# Nanobody design against a Roadblock/LAMTOR2 domain-containing protein

Target, a Roadblock/LAMTOR2 domain-containing protein: MSNNSLFIRTKLGVANVFGGKTVLPSEDLLLILGARGNLIVAETGEEADALFKQVSKKMKPEKKKCFMLESGGWIHADTVGGAFISPKSGALLMTVINSDNLLAMFTPEEFSDLEGLRDAITEALLTYSEGNDLPMITWSDFK

Starting nanobody (both chains numbered sequentially): EVQLVESGGGVVQPGGSLRLSCVASRIIYNFIAMAWYRQTPGNQRDWLATILRNGVINYADSVKGRFTVSRDNAKNTVYLQMNSLRPEDTALYYCRDRLFNYWGQGTLVTVSS

Structure prediction before any mutation:
């Protein structure tokens, strides 16, 4: 990267995704979030799938600092405020730093071992906070 | 936690209009990706429209020109304006948070001929 700019074409025009920290693709949807969870890109439909292919070529996650998602997206550990199991819903919630807003929700419908997953995420984040590489999570181990 | 509550359903004559609302009971990431679906008995839920927080909107061909989705980000509310209603629009209408895969309980729309 020869400058602090990485422009991509979007449905509404153009966006600089250089500051993108978290990339959340899903079924015909793409969200790119900045360091404070601020929305940089939101796309839906065929445009979202095409844009994610472009993003995947141009944006390179720091794998040692990111939770790499099964969707092909990622969550940068520096954007995480915490992770905990909700006593009301039983879901595991991952929050944005300095905020109650969510980066991710892991449901009992998809994951059979949410306590194990919470513990793995907790260990990964504690290891990372000590100056080490973020340990990889194998999501399927908890399904 | 998120609880999505639809309202505005009811009985209307063919050619009439209804406006549905979907409100989140708690703000979690400010309603980034919201969608409307409908379901008739014995059938799968049909996607109608998606609206993103940045104003990007997509519609299903089946409702083009008749339905309009909008949002009020300050109120964490999305709307579905349904015009020129037909008997085949009779269904249970759901809103969905696409990011976290949450569904509301639905609101019933009946278009009686």
């Amino acid at each position: 990267m020869s400058n602090n700019s990485l422009f991509i074409r979007t449905k509404l025009g153009v966006a600089n995704v250089f500051g993108g920290k978290t990339v959340l693709p899903s079924e015909d949807l793409l969200l790119i979030l900045g360091a404070r969870g601020n929305l940089i890109v939101a796309e839906t439909g065929e445009e979202a799938d095409a844009l994610f292919k472009q993003v995947s070529k141009k944006m390179k996650p720091e794998k040692k600092k990111c939770f790499m998602l099964e969707s092909g997206g990622w969550i940068h550990a520096d954007t995480v405020g915490g992770a905990f199991i909700s006593p009301k819903s039983g879901a595991l919630l991952m929050t944005v730093i300095n905020s109650d807003n969510l980066l991710a929700m892991f449901t009992p419908e998809e994951f059979s071992d949410l306590e194990g997953l919470r513990d793995a995420i907790t260990e990964a984040l504690l290891t990372y906070s000590e100056g080490n590489d973020l340990p990889m999570i194998t999501w399927s181990d908890f399904k | 936690e998120v609880q999505l509550v639809e309202s505005g359903g009811g009985v209307v004559q063919p050619g009439g209009s209804l406006r549905l609302s979907c409100v989140a009971s708690r703000i979690i990431y400010n309603f980034i990706a919201m969608a409307w679906y409908r379901q008739t008995p014995g059938n799968q839920r049909d996607w109608l429209a998606t609206i993103l927080r940045n104003g990007v909107i997509n519609y299903a061909d089946s409702v083009k020109g008749r339905f309009t989705v909008s949002r009020d980000n300050a109120k964490n509310t999305v709307y579905l304006q349904m015009n020129s209603l037909r008997p085949e629009d009779t269904a249970l209408y759901y809103c969905r948070d696409r990011l976290f895969n949450y569904w509301g309980q639905g609101t019933l729309v009946t278009v009686s001929s």

All structures were computed, and every effect on binding was judged from those models rather than measured.

## 1. I28S/N58K

I28S/N58K reduced predicted binding relative to the starting nanobody, which remained the working design. In CDR2, Asn58 had hydrogen-bonded to target Lys11 and the Thr44 backbone, while Ile28 in CDR1 only grazed the target. The variant could not be placed reliably, leaving the cause open.

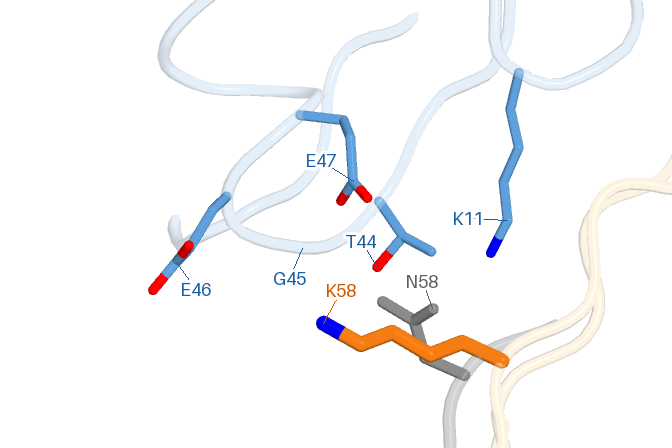
N58K near target Lys11 and Thr44, with the old side chain gray, the new one orange and target residues blue. In every panel, a dashed line is a polar contact in that particular model; the text goes by what most predictions agree on, which may be fewer bonds.

## 2. I28S/F31L/R53I/R98M

With I28S/F31L/R53I/R98M, predicted affinity rose sharply, and this became the working design. Arg98 in CDR3 had formed a salt bridge with target Asp28. In a shifted pose, Met98 lay against target Asp28, Leu29 and Thr44 and hydrogen-bonded through its backbone to Ser26. The other new residues made only marginal contact, while binder Tyr29 reached target Phe84. Better nonpolar packing may have outweighed the lost salt bridge, although no replacement was isolated.

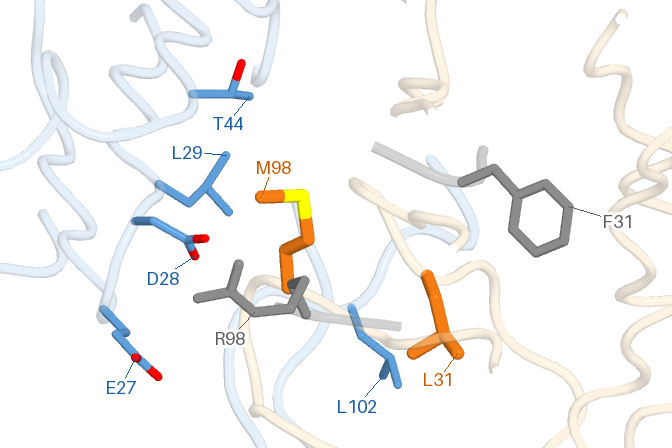
R98M and F31L with target Asp28, Leu29, Thr44 and Leu102.

## 3. S28M/T50N/L52H/Y102E

S28M/T50N/L52H/Y102E came out far behind in the prediction, with no dependable binding orientation. Binder Leu52 had rested on target Ala42, and binder Tyr102 on target Met105; Ser28 and Thr50 were peripheral. More polar side chains at those nonpolar contacts may have been costly.

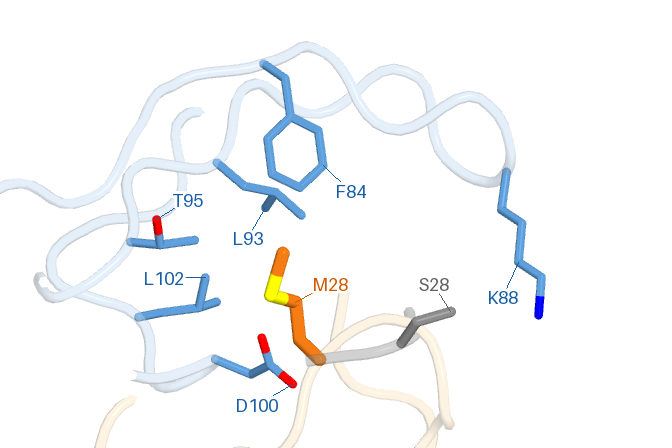
S28M with target Phe84, Lys88 and Leu93.

## 4. R96E/M98K

R96E/M98K was predicted to bind much worse, and its placement was uncertain. Arg96 in CDR3 had formed salt bridges with target Glu27 and Asp28, which would probably repel a glutamate. Lysine also put a charge where Met98 had covered target Leu29.

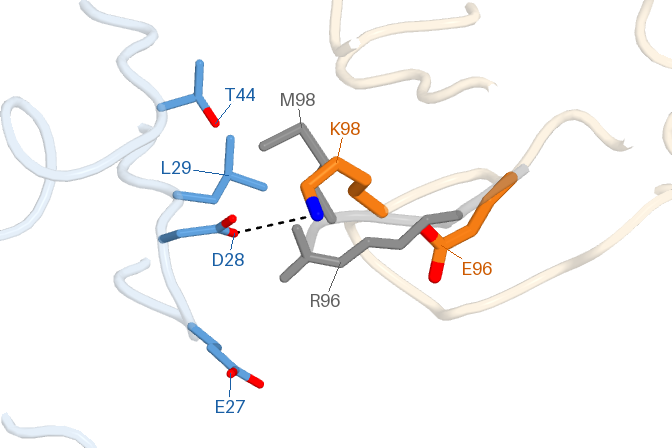
M98K and R96E with target Glu27, Asp28, Leu29 and Thr44.

## 5. I27P/I32V

Predicted affinity fell steeply with I27P/I32V, both in CDR1. Pro27 lacked the isoleucine's contact with target Leu102, and the shorter Val32 no longer reached target Leu31 or Leu39. Binder Tyr29 also left target Phe84, Leu93 and Thr95, suggesting that the replacements disturbed the loop's wider fit.

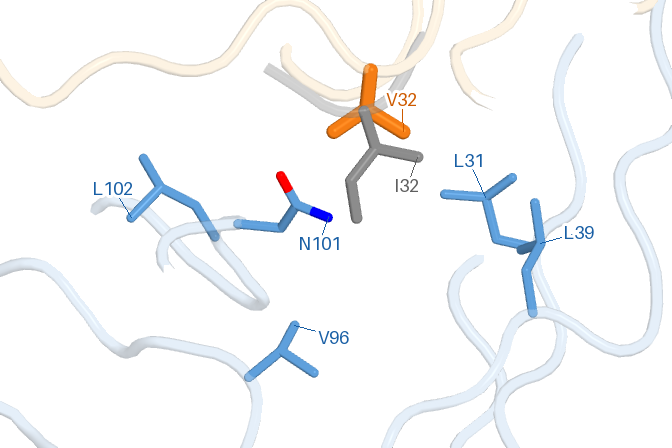
I32V with target Leu31, Leu39 and Asn101.

## 6. S28E/V56W/F100M/N101S

The S28E/V56W/F100M/N101S variant was expected to be a much weaker binder. Glu28 gained hydrogen bonds to target Ser86 and Ser89, but neither Trp56 nor Ser101 engaged the target steadily. Met100 kept most of the phenylalanine's contacts but lost target Leu103. A flexible chain may have covered this strand less well than a flat ring.

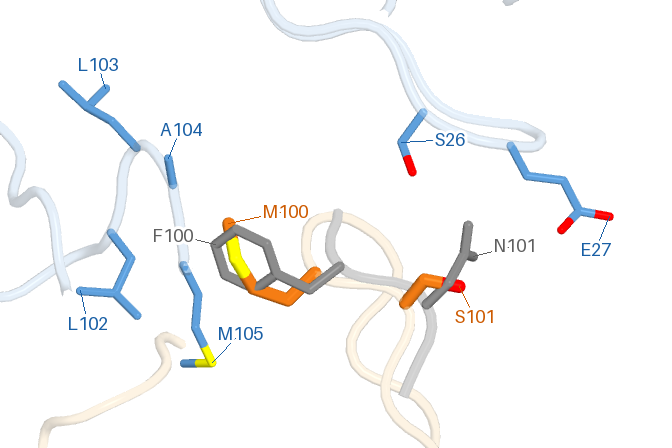
F100M and N101S with target Glu27 and the Leu102–Met105 segment.

## 7. Y29S/L99Y

Y29S/L99Y greatly reduced predicted binding. Tyr29 had nestled among target Phe84, Leu93, Thr95, Asp100 and Leu102, whereas serine merely brushed Leu102. In CDR3, Tyr99 gained a hydrogen bond to the target Leu103 backbone but lost the leucine's contact with target Leu31 and its backbone bond to Ser26. The vacated aromatic site was a plausible cause.

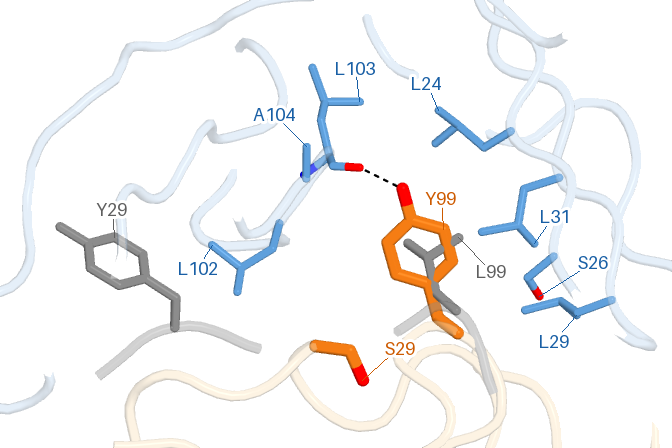
L99Y and Y29S with target Leu24, Ser26, Leu29, Leu31 and Leu103.

## 8. N30K/T50Y/M98L/F100N

For N30K/T50Y/M98L/F100N, the prediction was far worse binding, without a trustworthy arrangement of the chains. Binder Asn30 had paired backbone to backbone with target Asp100 and Leu102 and hydrogen-bonded to target Asn101. Phe100 had covered a nonpolar stretch poorly suited to asparagine. Disturbing either site could have contributed, as could the other replacements.

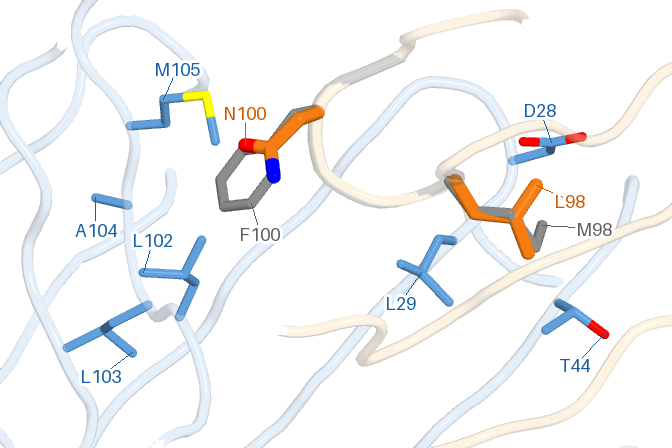
M98L and F100N, overlaid on the earlier design's pose, with target Leu29, Thr44 and Leu102–Met105.

## 9. S28I/Y29G/I32E/L52F

S28I/Y29G/I32E/L52F finished well behind the working design in the prediction. Gly29 gave up the tyrosine's contacts with target Phe84, Leu93 and Thr95. Glu32 hydrogen-bonded to the target Leu102 backbone but left Leu31 and Leu39. New contacts from Ile28 to target Met105, and from Phe52 to target Leu31 and Thr44, apparently did not compensate.

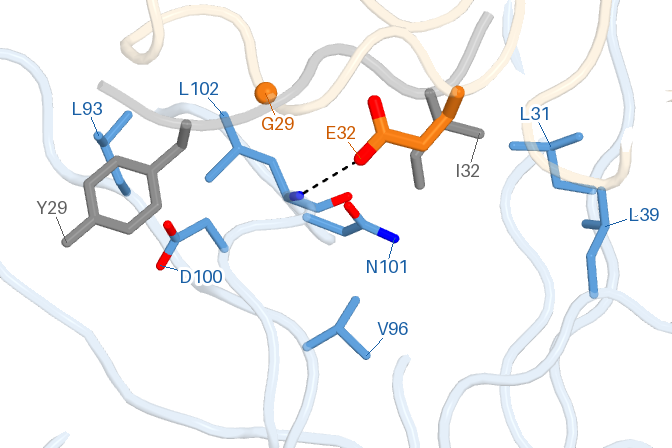
I32E and Y29G with target Leu31, Leu39, Leu93 and Leu102.

## 10. I32L/N58K

I32L/N58K improved predicted binding and was carried forward as the working design. Leu32 kept contact with target Leu31 and Asn101 but not Leu39. Lys58 hydrogen-bonded to the target Ala42 backbone, whereas asparagine had only skimmed target Leu12. Binder Arg96 exchanged its salt bridge with target Glu27 for a bond to that residue's backbone. The lysine's longer reach may have helped, but N58K also appeared in step 1, so any benefit probably depended on context.

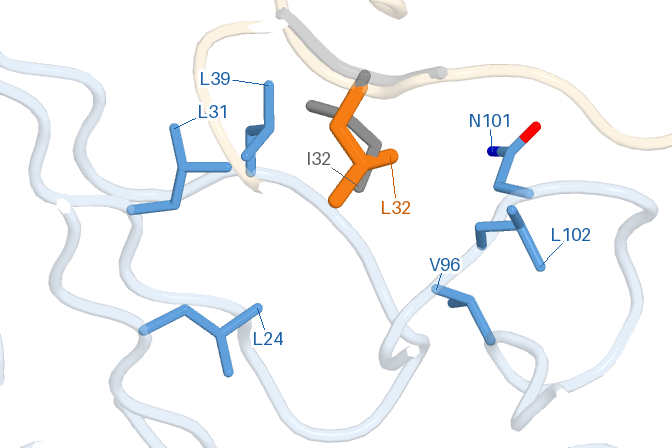
I32L with target Leu31, Leu39 and Asn101.

## 11. A33R/F100Q

Predicted binding dropped markedly with A33R/F100Q, and no convincing complex emerged. Binder Ala33 had sat against target Leu29, and Phe100 against target Leu102, Ala104 and Met105. A bulky, charged arginine and a polar glutamine were probably poor matches for these hydrophobic surfaces.

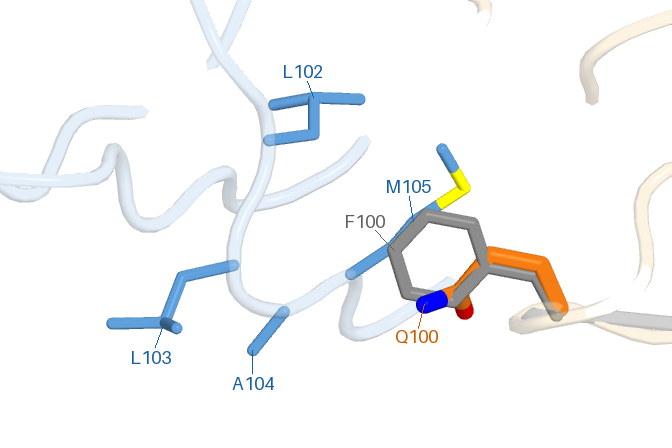
F100Q, overlaid on the earlier design's pose, with target Leu102–Met105.

## 12. L99R/N101D

L99R/N101D was expected to bind far more weakly. Arg99 reached target Leu31 and the Leu102 backbone but abandoned the leucine's contacts with Leu24, Ser26 and Leu29. Binder Asp101 lost the asparagine's hydrogen bond to target Glu27, and the pose moved. Both charges seemed misplaced, one among leucines and the other near an acidic loop.

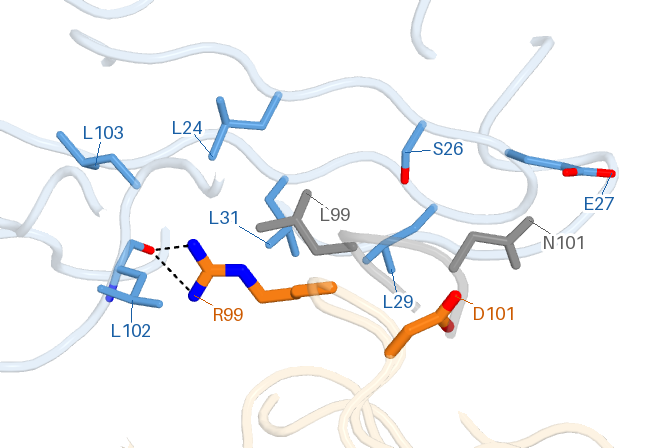
L99R and N101D with target Leu24, Ser26, Glu27, Leu29 and Leu31.

## 13. S28T/F100W

With S28T/F100W, predicted affinity fell substantially. Thr28 hydrogen-bonded to target Asp100 instead of Lys88, and Trp100 added contact with target Leu103. The nanobody shifted, separating its Ile27 from target Leu102 and its Tyr29 from target Phe84. Accommodating the larger ring or the branched threonine may have cost CDR1 its fit.

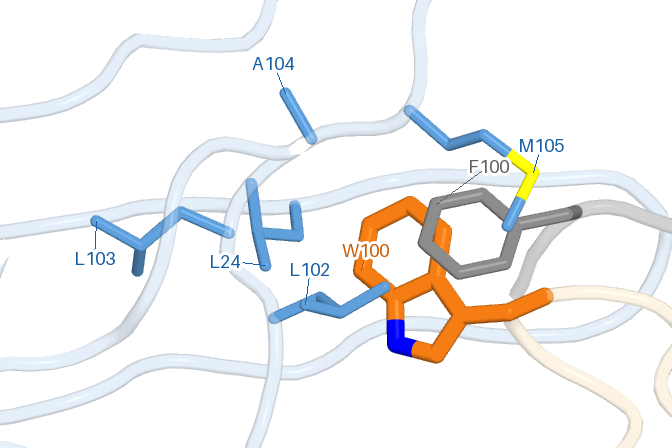
F100W with target Leu24 and Leu102–Met105.

## 14. L32I/N101D

L32I/N101D came out a long way behind in the prediction. Ile32 touched the same target residues as leucine, but binder Asp101 placed a negative charge beside target Glu27 where a hydrogen bond had been. Binder Arg96 also lost its bond to that glutamate's backbone. Repulsion was a likely explanation, although the isoleucine may have contributed.

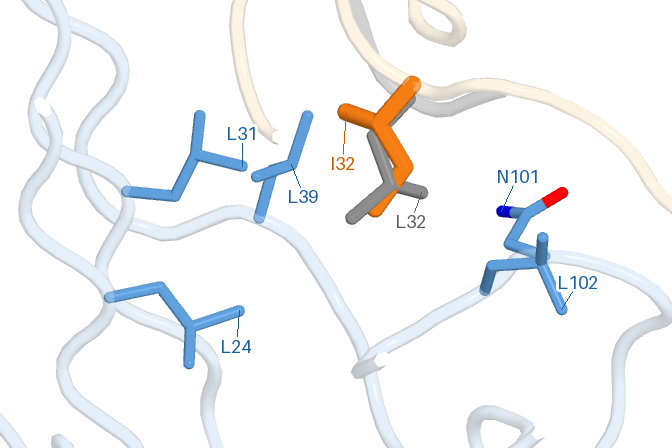
L32I with target Leu31, Leu39 and Asn101.

## 15. Y29S/F100Y

The Y29S/F100Y pair strongly reduced predicted binding. Tyr100 preserved the phenylalanine's contacts and added hydrogen bonds to the backbone of target Leu102 and Leu103. Ser29, however, had no lasting contact, and its neighbors Ile27 and Asn30 lost interactions. As in step 7, removing the Tyr29 ring appeared to loosen CDR1.

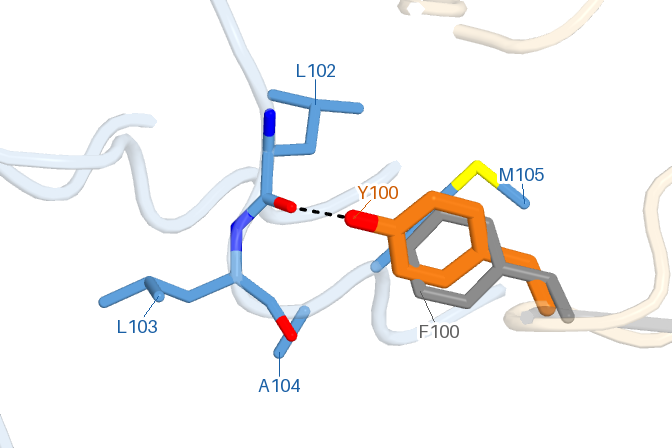
F100Y with target Leu102–Met105.

## 16. L31I/I53T/K58N/M98R

L31I/I53T/K58N/M98R was predicted to be a much weaker binder. Arg98 hydrogen-bonded to the target Glu27 backbone but lost the methionine's contacts with Ser26, Leu29 and Thr44. Thr53 withdrew from target Leu39 and Asn101, Asn58 traded the bond to target Ala42 for contact with Thr44, and Ile31 made no stable contact. This was consistent with a preference for nonpolar residues at binder positions 53 and 98.

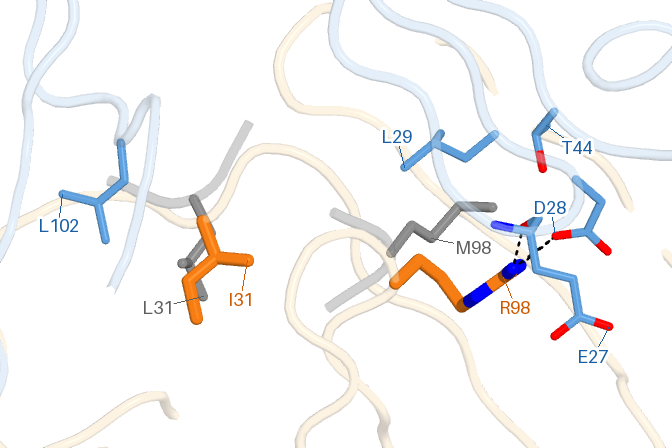
M98R and L31I with target Glu27, Leu29, Thr44 and Leu102.

## 17. R26W/I27V/L52M/M98W

Predicted affinity declined sharply with R26W/I27V/L52M/M98W. Trp26 gained contact with target Ser89 and Met105, Met52 stayed on Ala42, and Trp98 kept the methionine's partners while adding Glu27 and Asp28. Val27 held target Leu102 only loosely, and binder Arg96 switched its salt bridge from target Asp28 to Glu27. These contacts did not readily explain so large a drop.

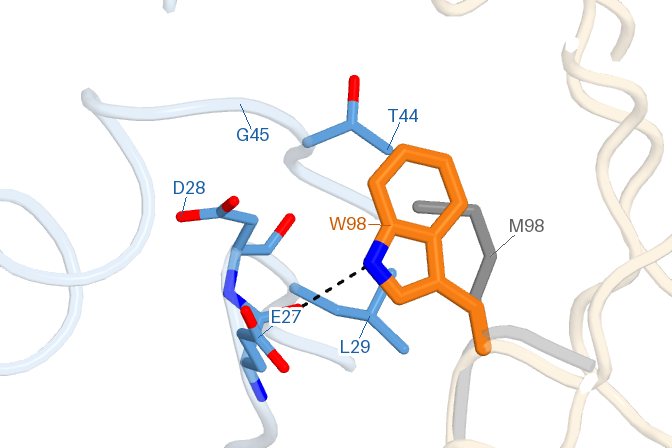
M98W with target Glu27, Asp28, Leu29 and Thr44.

## 18. Y29W/N30D

Y29W/N30D was predicted to bind considerably worse. Trp29 retained the tyrosine's partners except target Thr95. Asp30 kept the backbone pairing but lost the hydrogen bond to target Asn101 and the packing against Asp100. The contact changes were modest, but the site may be sensitive to ring shape or to a negative charge near target Asp100.

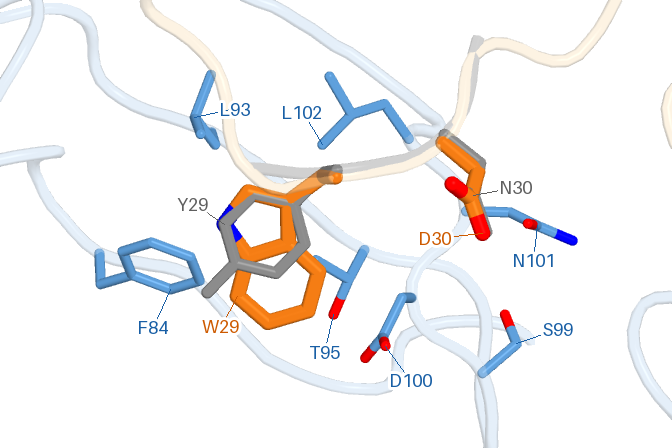
Y29W and N30D with target Phe84, Leu93, Thr95, Asp100 and Asn101.

## Final design and target preferences

The best design came from step 10 and carried I28S/F31L/I32L/R53I/N58K/R98M. Its interface was modelled with confidence, and it was predicted to bind far better than the starting nanobody.

Final sequence: EVQLVESGGGVVQPGGSLRLSCVASRISYNLLAMAWYRQTPGNQRDWLATILINGVIKYADSVKGRFTVSRDNAKNTVYLQMNSLRPEDTALYYCRDMLFNYWGQGTLVTVSS

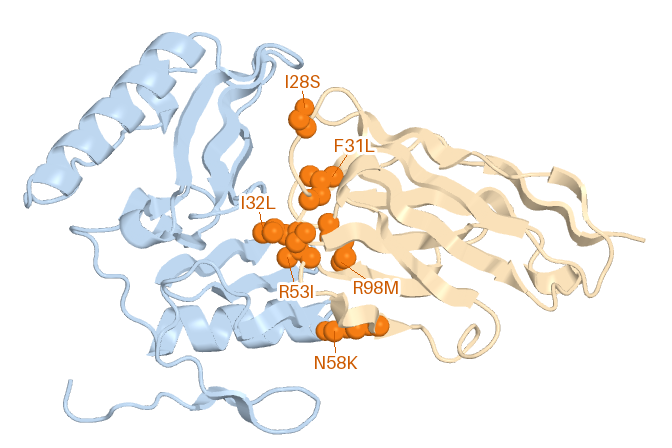
The final complex, with the target pale blue, the binder pale orange and side chains that differ from the start as orange spheres.

Because replacements always came in groups, preferences at single positions remained inferences. In CDR1, the predictions favored Tyr29 against target Phe84, Leu93 and Thr95, with a neutral Asn30 bonded to the target's Asp100–Leu102 segment. Aliphatic Ile27 and Leu32 flanked them, meeting target Leu102 and Leu31, respectively, and a small Ala33 faced target Leu29. In CDR2, they favored nonpolar Leu52 and Ile53 against target Ala42 and Leu39, with Lys58 reaching the Ala42 backbone.

In CDR3, the predictions favored hydrophobic side chains: Met98 and Leu99 around target Leu29, and Phe100 across target Leu102, Ala104 and Met105. The target's acidic Glu27 and Asp28 were best matched by a positive Arg96 and a neutral Asn101 on the binder.

The predictions disfavored variants that removed the ring at binder position 29, placed acids at 30, 96 or 101, or put charged or polar side chains at 32, 33 or 98–100. Variants with tryptophan at 29, 98 or 100 also fell behind, suggesting that this target rewards close fit more than added bulk.